Designing a minibinder against a bacterial SecA protein

The target is listed as the bacterial protein export protein SecA (ATPase RNA helicase), possibly a single domain.

Target sequence: MKYKIIDNSQSEEIAKLAICLTNEIIERTGIQHFDVDVPLAVSLCENYVSNGLYHVMAAFDGNSIIGFGAICESHSLYAEGSFGIIQEFYVMPEYRSKEVGKSLIQEIVKFAKQQKWKRLELCTPPVPEFDRTVEFYQSNGFEITGGYKMKYAIA

Starting binder: SRDEELIRELRRRYRAFARAVRDGSPEVARRFAEGYEFYEASIGRVSSPALRARFRSIEEEALEGYFWYLALLSAMN

A model of the two together, with the target as the first chain:
């Protein structure tokens, strides 16, 4: 497998792969949770990548992208500058037995070092039943920082 | 109250989904779908605006949990 940060020429392929993620949920549950809008997803991805709002580490099998992790850059005075937030992470089902996910995380960490980010963040569900997910990320170098993620819906 | 009973039942169903994830059960998708079906059938019956917002938030958290479940499958294998 080959891993690299994409440029805008690959945004359409990434957008379609993100659609595969939502389609997998629909297929597994039998419920139409999402209205699929491929042109919108492509347009958003092209805009985010070209404007530097979104960094996408992609896993390639030959010329085909078969997995990705998407990271946004954020800033804080307490972080002494910039840090990364992993927003999306997906590997196609047929590639999940091949260590692609672990390799993607390692490549994202290398990218974060190149960006001189002080840390890399992500969120997990705050329930005990997801302890295996938390343990997996801890085994890959993440630590629990605590705190609640709260939202205010803007109408 | 009825609103609180509806919230308690939705949480129960989503805890069953989360336990299926933890256990590696073949029933993960079924447990999630059972929670969503209850959510759809019940959201219009929640009368308190504050409790309806909470009911909706529980469903949103469960859906995020499914995204993280697929990320786990992606990463662990």
């Amino acid at each position: 497998m080959k891993y690299k940060i994409i440029d805008n020429s690959q945004s359409e392929e990434i957008a379609k792969l993100a659609i595969c993620l939502t389609n997998e949920i629909i297929e597994r549950t039998g419920i139409q949770h999402f209205d699929v809008d491929v042109p919108l997803a492509v347009s958003l991805c092209e805009n985010y990548v070209s404007n530097g709002l979104y960094h996408v580490m992609a896993a390639f099998d030959g010329n085909s992208i078969i997995g990705f992790g998407a990271i946004c850059e954020s800033h804080s005075l307490y972080a002494e500058g910039s840090f990364g937030i992993i927003q999306e992470f997906y590997v196609m089902p047929e590639y999940r037995s091949k260590e692609v996910g672990k390799s993607l995380i390692q490549e994202i960490v290398k990218f974060a070092k190149q960006q001189k980010w002080k840390r890399l963040e992500l969120c997990t569900p705050p329930v005990p039943e997801f302890d295996r997910t938390v343990e997996f990320y801890q085994s890959n170098g993440f630590e629990i920082t605590g705190g609640y993620k709260m939202k205010y819906a803007i109408a | 109250s009825r609103d609180e009973e509806l919230i308690r039942e939705l949480r129960r169903r989503y805890r069953a989904f989360a336990r299926a994830v933890r256990d590696g059960s073949p029933e993960v998708a079924r447990r999630f779908a059972e929670g969503y079906e209850f959510y759809e059938a019940s959201i219009g019956r929640v009368s308190s605006p504050a409790l309806r917002a909470r009911f909706r938030s529980i469903e949103e958290e469960a859906l995020e949990g499914y995204f993280w479940y697929l990320a786990l499958l992606s990463a662990m294998n």

All structures and binding effects described here are computed, and none has been measured.

What does A18L/A75M/M76S do to the starting binder? Ala18, in its first helix, touches target Glu129 and Phe130, while Ala75 and Met76, near its C-terminus, meet target Phe136.

Prediction: The modelled interface improves, and this candidate becomes the parent sequence. Met75 reaches target Phe89, Thr133, Phe136 and Tyr137, Leu18 keeps only target Glu129, and Ser76 makes little contact. Methionine plausibly fills an aromatic pocket that alanine cannot, though the changes share the credit.

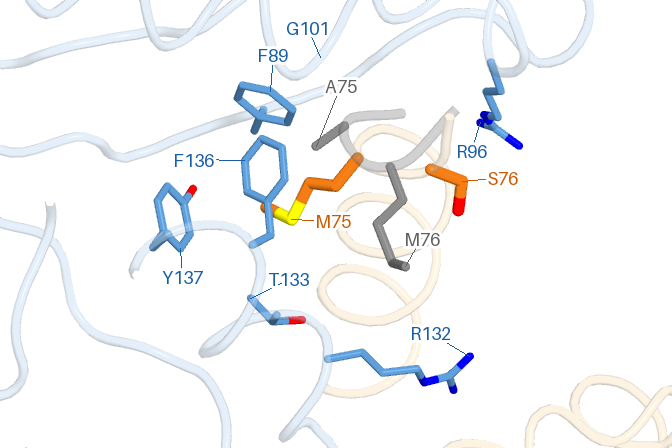
A75M/M76S near target Phe89, Phe136 and Tyr137, with old side chains gray, new ones orange and target residues blue. In every panel, a dashed line is a polar contact in that particular model; the text follows the consensus of the predictions, so the two can differ.

How does A33V/Y66M fare? Ala33, in the binder's second helix, grazes target Thr29 and Ile31; Tyr66, in the third, lies against target Ile25, Arg28 and Thr29.

Prediction: It ranks higher and becomes the parent sequence. Val33 settles against target Thr29, and Met66 touches only target Ile25. Valine may fill a small gap, while flexible methionine may fit the target helix more easily.

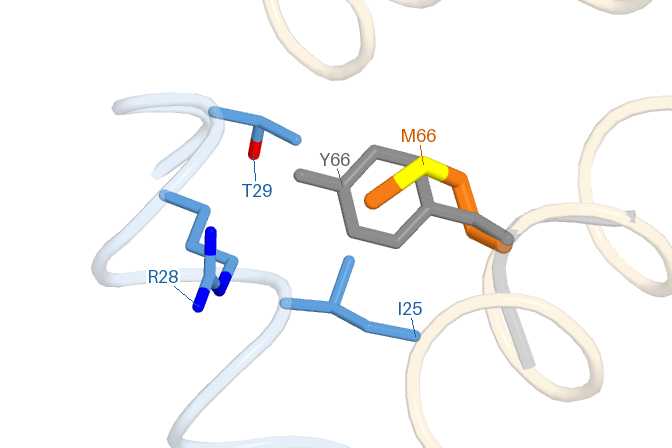
Y66M beside target Ile25, Arg28 and Thr29.

What about L63I/L72K, both in the third helix? Leu63 touches target Phe34, and Leu72 touches target Arg132.

Prediction: The pair is predicted to weaken binding greatly and is dropped. Both new residues keep the same partners, so contacts alone do not explain this. Lysine may be repelled by the arginine, and isoleucine is less suited to helices than leucine.

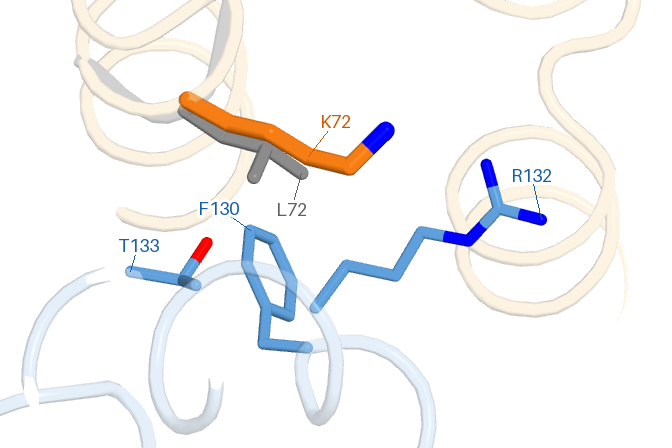
L72K near target Phe130, Arg132 and Thr133.

Where does E61L/L70Y rank? Binder Glu61 forms a salt bridge with target Lys151, and Leu70 rests on target Leu21, Glu24, Ile25 and Tyr90.

Prediction: It scores below the parent sequence, which stays. Leu61 has no lasting contact, and Tyr70 trades target Tyr90 for Arg28. The lost charge pair or the bulkier ring could be responsible.

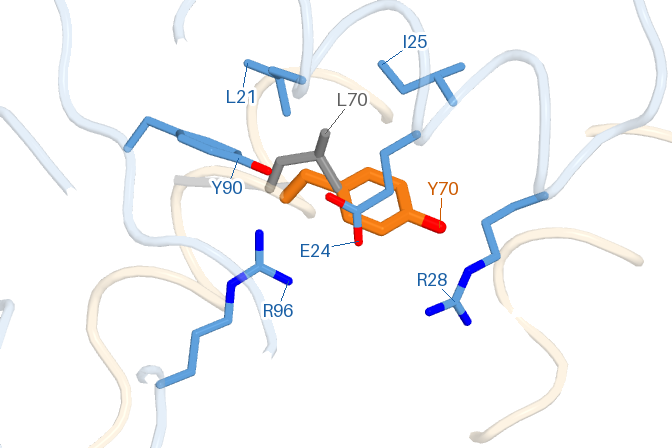
L70Y among target Leu21, Glu24, Ile25, Arg28 and Tyr90.

What follows from R22L/A29L/L63F? Binder Arg22 touches target Pro128 and Glu129, Ala29 touches target Arg28, and Leu63 touches target Phe34.

Prediction: The modelled interface deteriorates sharply, so the changes are discarded. Leu22 moves to target Pro125 and Phe130, while Leu29 and Phe63 keep their partners. Removing a positive charge beside the target's glutamate may hurt, but no change is isolated.

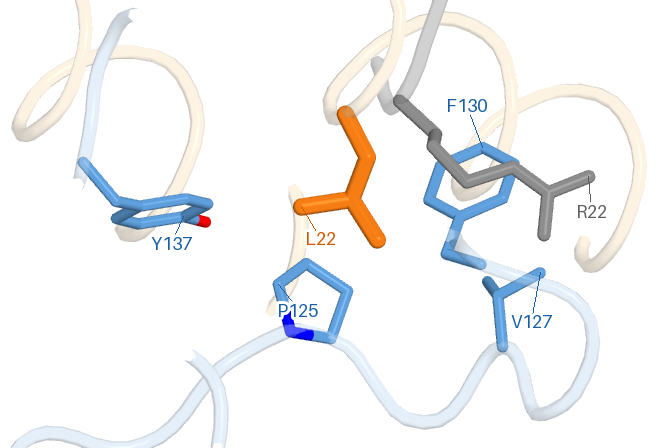
R22L near target Pro125 and Phe130, with the old binder laid onto the new pose.

Consider V21N/Y36K/S74M: how does it compare? Binder Val21 meets target Phe130, and Tyr36 meets target Ile31 and Phe34. Ser74 sits against target Phe89, Tyr90 and Val91, hydrogen bonding to the valine's backbone.

Prediction: It ranks far lower, with no reliable binding position, and is set aside. Polar replacements probably suit the hydrophobic partners poorly, and methionine cannot reproduce the hydrogen bond of serine's hydroxyl.

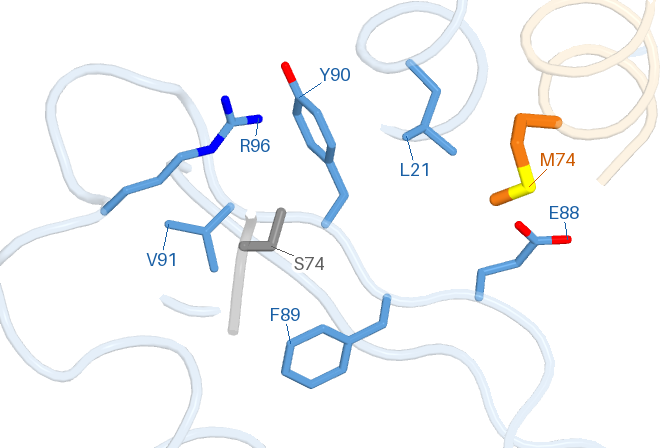
S74M near target Phe89, Tyr90 and Val91, with the variant laid onto the earlier design's pose.

What happens with G24E/A29D? Gly24, in a binder loop, only brushes target Arg132, and Ala29, in the second helix, touches target Arg28.

Prediction: This is expected to be a much stronger binder and becomes the parent sequence. Glu24 forms a salt bridge with target Arg132, and Asp29 with target Arg28. Pairing these positive charges likely explains the gain, though binder Leu18 also picks up target Val127 and Phe130.

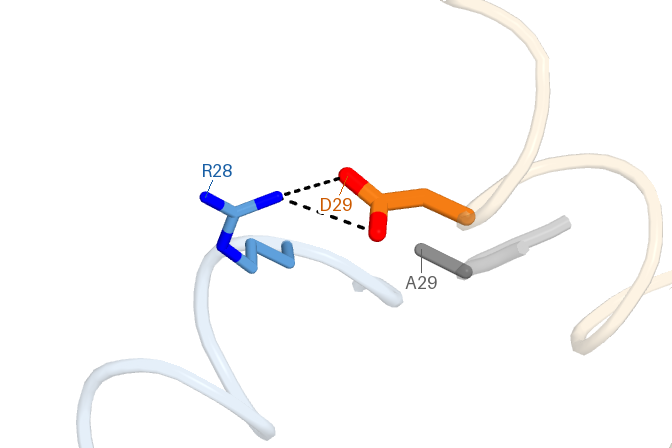
A29D beside target Arg28.

How about V33I/Y36T/M75E? Binder Val33 touches target Thr29 and Ile31, Tyr36 touches target Ile31 and His33, and Met75 occupies the target's aromatic pocket.

Prediction: It scores far below the parent sequence and is not kept. Glu75 hydrogen bonds to target Thr133 but loses Tyr137; Ile33 loses target Ile31, and Thr36 loses target His33. A hydrogen bond probably cannot repay burying a charge among aromatic rings.

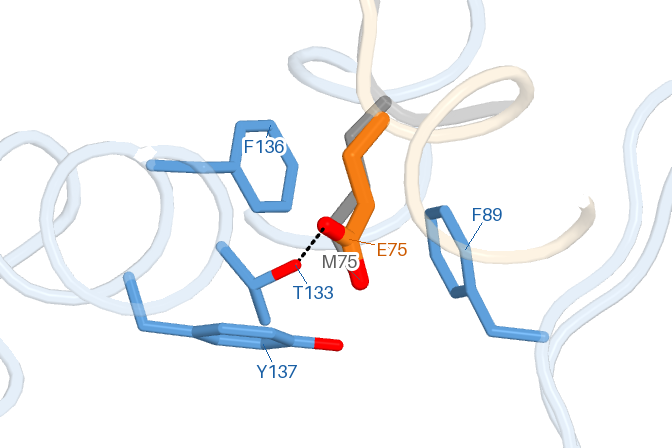
M75E among target Phe89, Thr133, Phe136 and Tyr137.

What is the effect of L18I/Y36R? Binder Leu18 spans target Val127, Glu129 and Phe130, and Tyr36 covers target Ile31 and His33.

Prediction: Modelled binding weakens considerably, leaving the parent sequence in place. Ile18 retains only target Glu129, and Arg36 only target Ile31. Leucine's shape and tyrosine's flat ring may cover these loops better.

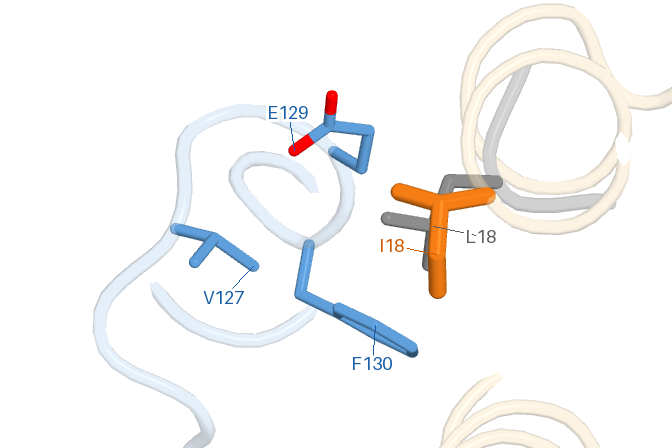
L18I near target Val127, Glu129 and Phe130.

Where would you place D29E/F32T/L73Y? Binder Asp29 pairs with target Arg28, Phe32 lies on target Thr29 and His33, and Leu73 leans on target Arg96.

Prediction: This candidate ranks much lower, docks uncertainly and is dropped. Since glutamate preserves the charge, losing the ring at 32 or adding bulk at 73 seems the likelier cause.

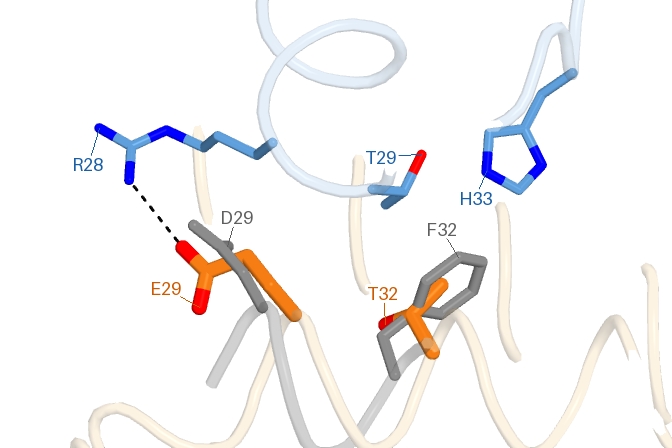
D29E/F32T near target Arg28, Thr29 and His33.

And L63D/L73K? Binder Leu63 contacts target His33 and Phe34, while Leu73 contacts target Arg96.

Prediction: A far weaker binder is expected, with no dependable placement, so neither change is kept. Aspartate would put a charge against a nonpolar ring, and lysine would face a like charge.

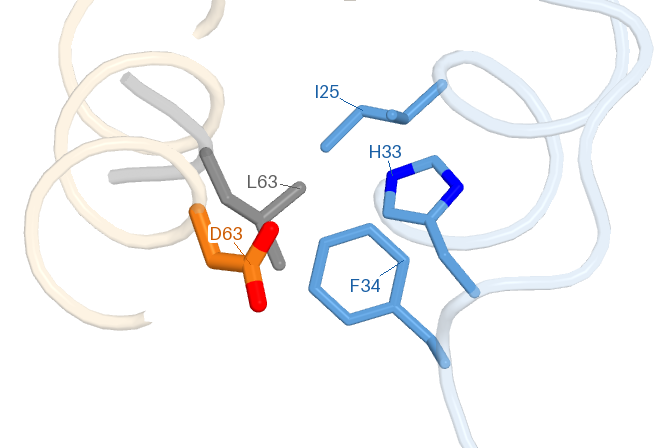
L63D near target His33 and Phe34.

What comes of E24D/N77Y? Binder Glu24 bridges to target Arg132, and the terminal Asn77 touches target Glu99.

Prediction: It ranks lower, and the parent sequence stands. Asp24 keeps the salt bridge, and Tyr77 makes a backbone hydrogen bond with target Glu99. However, binder Leu18 loses target Val127 and Phe130, perhaps because the shorter acid draws the binder into a different fit.

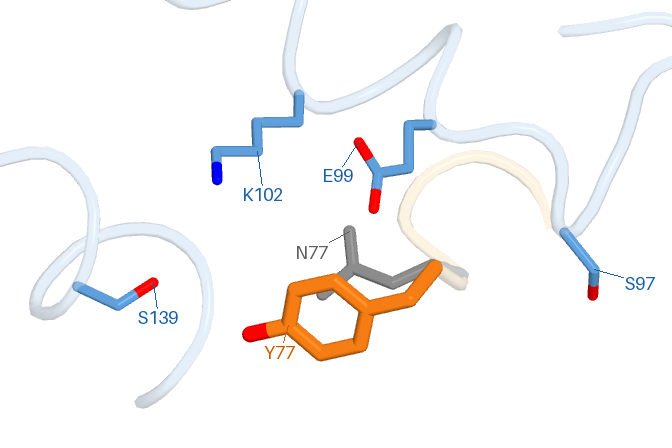
N77Y near target Ser97, Glu99 and Lys102.

How does E24I/F32Y compare? Binder Glu24 is the partner of target Arg132, and Phe32 rests on target Thr29 and His33.

Prediction: The modelled interface deteriorates greatly, and the candidate is discarded. The binder shifts, with Tyr32 hydrogen bonding to target His33. Ile24 still touches the arginine but cannot pair with its charge, a likely cost.

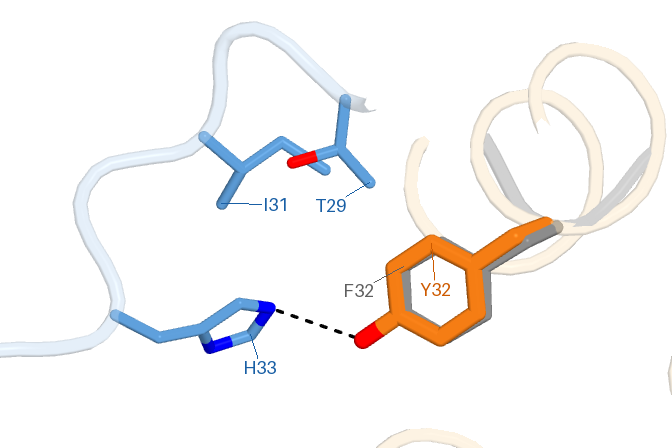
F32Y beside target Thr29, Ile31 and His33.

What would Y14W/L73V do? Tyr14, in the binder's first helix, skims target Val127, and Leu73 touches target Arg96.

Prediction: It scores well below the parent sequence and goes no further. Trp14 finds no steady partner. Val73 still meets the arginine, but binder Ser76 loses its backbone hydrogen bond to target Ser97, so valine may unsettle the helix end.

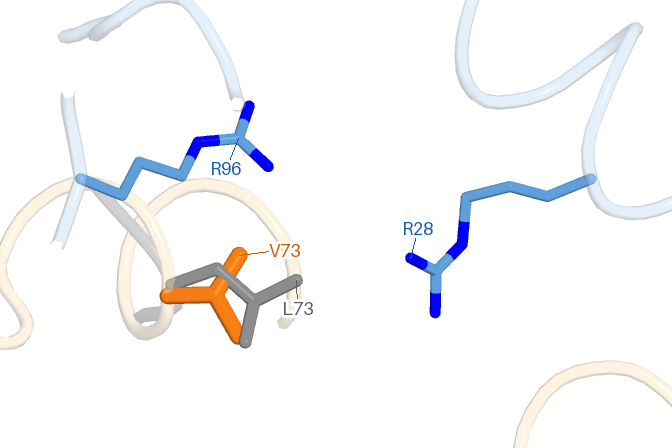
L73V near target Arg28 and Arg96.

What of Y36N/A71F? Binder Tyr36 lies across target Ile31 and His33, and Ala71, in the third helix, lightly touches target Phe89.

Prediction: The pair is predicted to weaken binding severely and is rejected; the model cannot settle on a binding position. Asparagine removes a broad contact surface, and phenylalanine may lack room at 71.

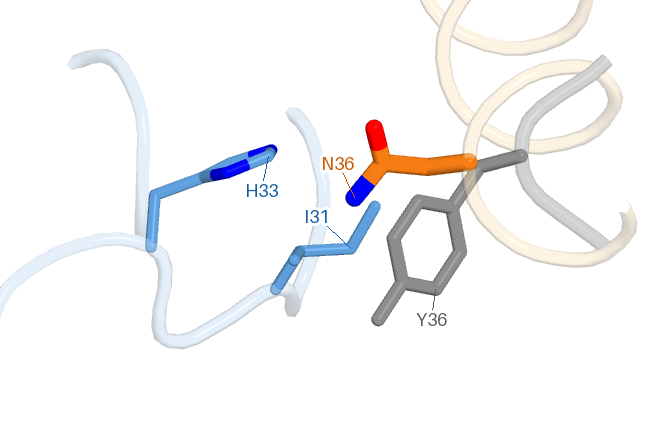
Y36N near target Ile31 and His33.

How does M66Y/N77D turn out? Binder Met66 touches target Ile25, and Asn77 touches target Glu99.

Prediction: It ranks below the parent sequence, which is retained. The restored Tyr66 adds target Thr29 and a hydrogen bond to target Arg28, yet binder Phe32 loses target His33. Asp77 makes only faint contact, possibly repelled by the target's glutamate.

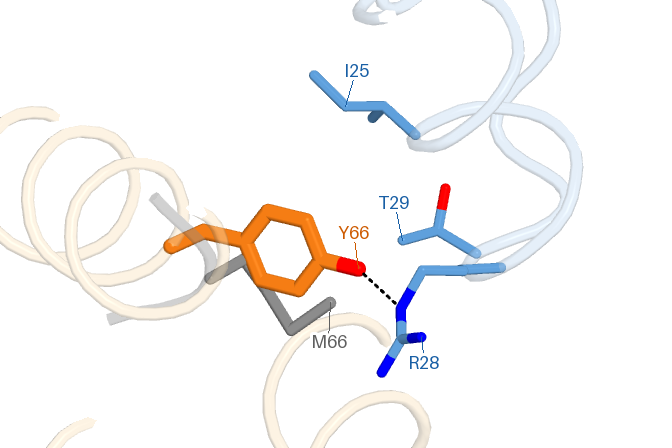
M66Y beside target Ile25, Arg28 and Thr29.

What should we expect from L72F/M75A? Binder Leu72 touches target Phe130 and Arg132, and Met75 reaches target Phe89, Thr133, Phe136 and Tyr137.

Prediction: The candidate is expected to be a much weaker binder and is not adopted. Phe72 trades target Phe130 for Thr133, while Ala75 loses target Thr133 and Tyr137. This fits a pocket that prefers a long nonpolar side chain, though Phe72 may contribute.

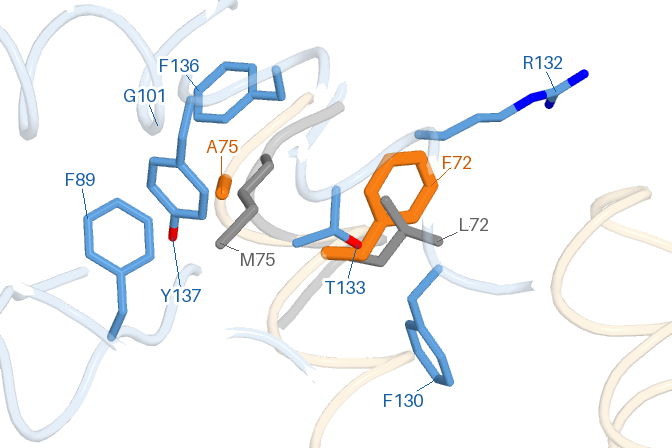
L72F/M75A near target Phe89, Phe130, Thr133, Phe136 and Tyr137.

Where does E24Q/S74R land? Binder Glu24 pairs with target Arg132, and Ser74 hydrogen bonds to the backbone of target Val91.

Prediction: It ranks far lower and is dropped. Neutral Gln24 scarcely reaches the arginine, and Arg74 loses the hydrogen bond while pressing against positive target Arg96. Either lost polar interaction could account for the fall.

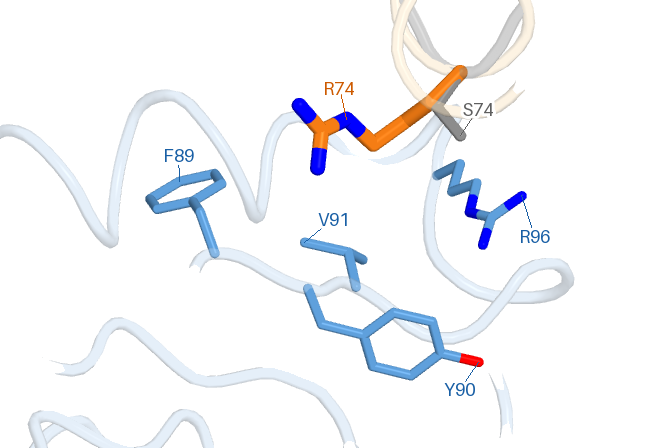
S74R near target Phe89, Val91 and Arg96, with the old binder laid onto the new pose.

What results from E24L/L63F? Binder Glu24 holds target Arg132, and Leu63 sits against target His33 and Phe34.

Prediction: It scores far below the parent sequence, lacks a trustworthy docked position and is discarded. Leucine cannot form the salt bridge, and phenylalanine may crowd the target loop.

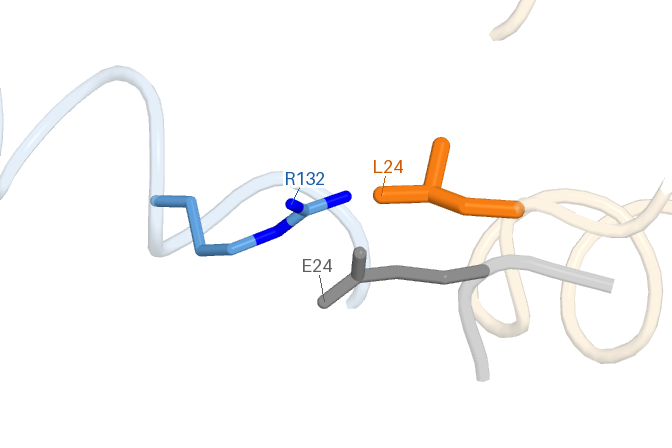
E24L near target Arg132, with the variant laid onto the earlier design's pose.

The best design carries A18L/G24E/A29D/A33V/Y66M/A75M/M76S. It ranks far above the start, and its interface is predicted with confidence.

Final binder: SRDEELIRELRRRYRAFLRAVRDESPEVDRRFVEGYEFYEASIGRVSSPALRARFRSIEEEALEGMFWYLALLSMSN

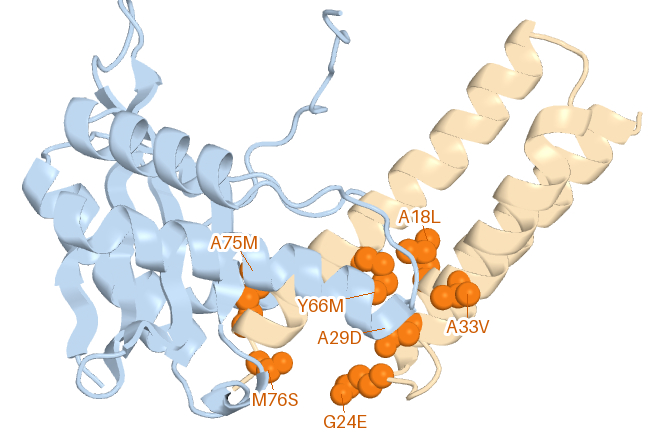
The whole final complex, with the target pale blue, the binder pale orange and side chains that differ from the start as orange spheres.

The predictions favor acidic binder residues facing the target's Arg132 and Arg28, namely glutamate at 24 and aspartate at 29. They also favor methionine at 75 in the target pocket of Phe89, Thr133, Phe136 and Tyr137, beside a small serine at 74 that hydrogen bonds to the target's Val91 backbone.

Elsewhere they favor well-fitted hydrophobic side chains. Binder Met66, Phe67 and Leu70 cover the target helix around Ile25; binder Phe32, Val33, Tyr36 and Leu63 cover the target stretch from Thr29 to Phe34; and binder Leu18, Val21, Trp68 and Leu72 gather around target Phe130. Binder Leu73 rests on target Arg96.

The predictions disfavor charges on hydrophobic patches, positive residues facing the target's arginines, extra bulk at binder positions 63, 71 and 74, and loss of the acid at 24 or the ring at 36. Because every candidate combines changes, these preferences are inferences rather than isolated effects.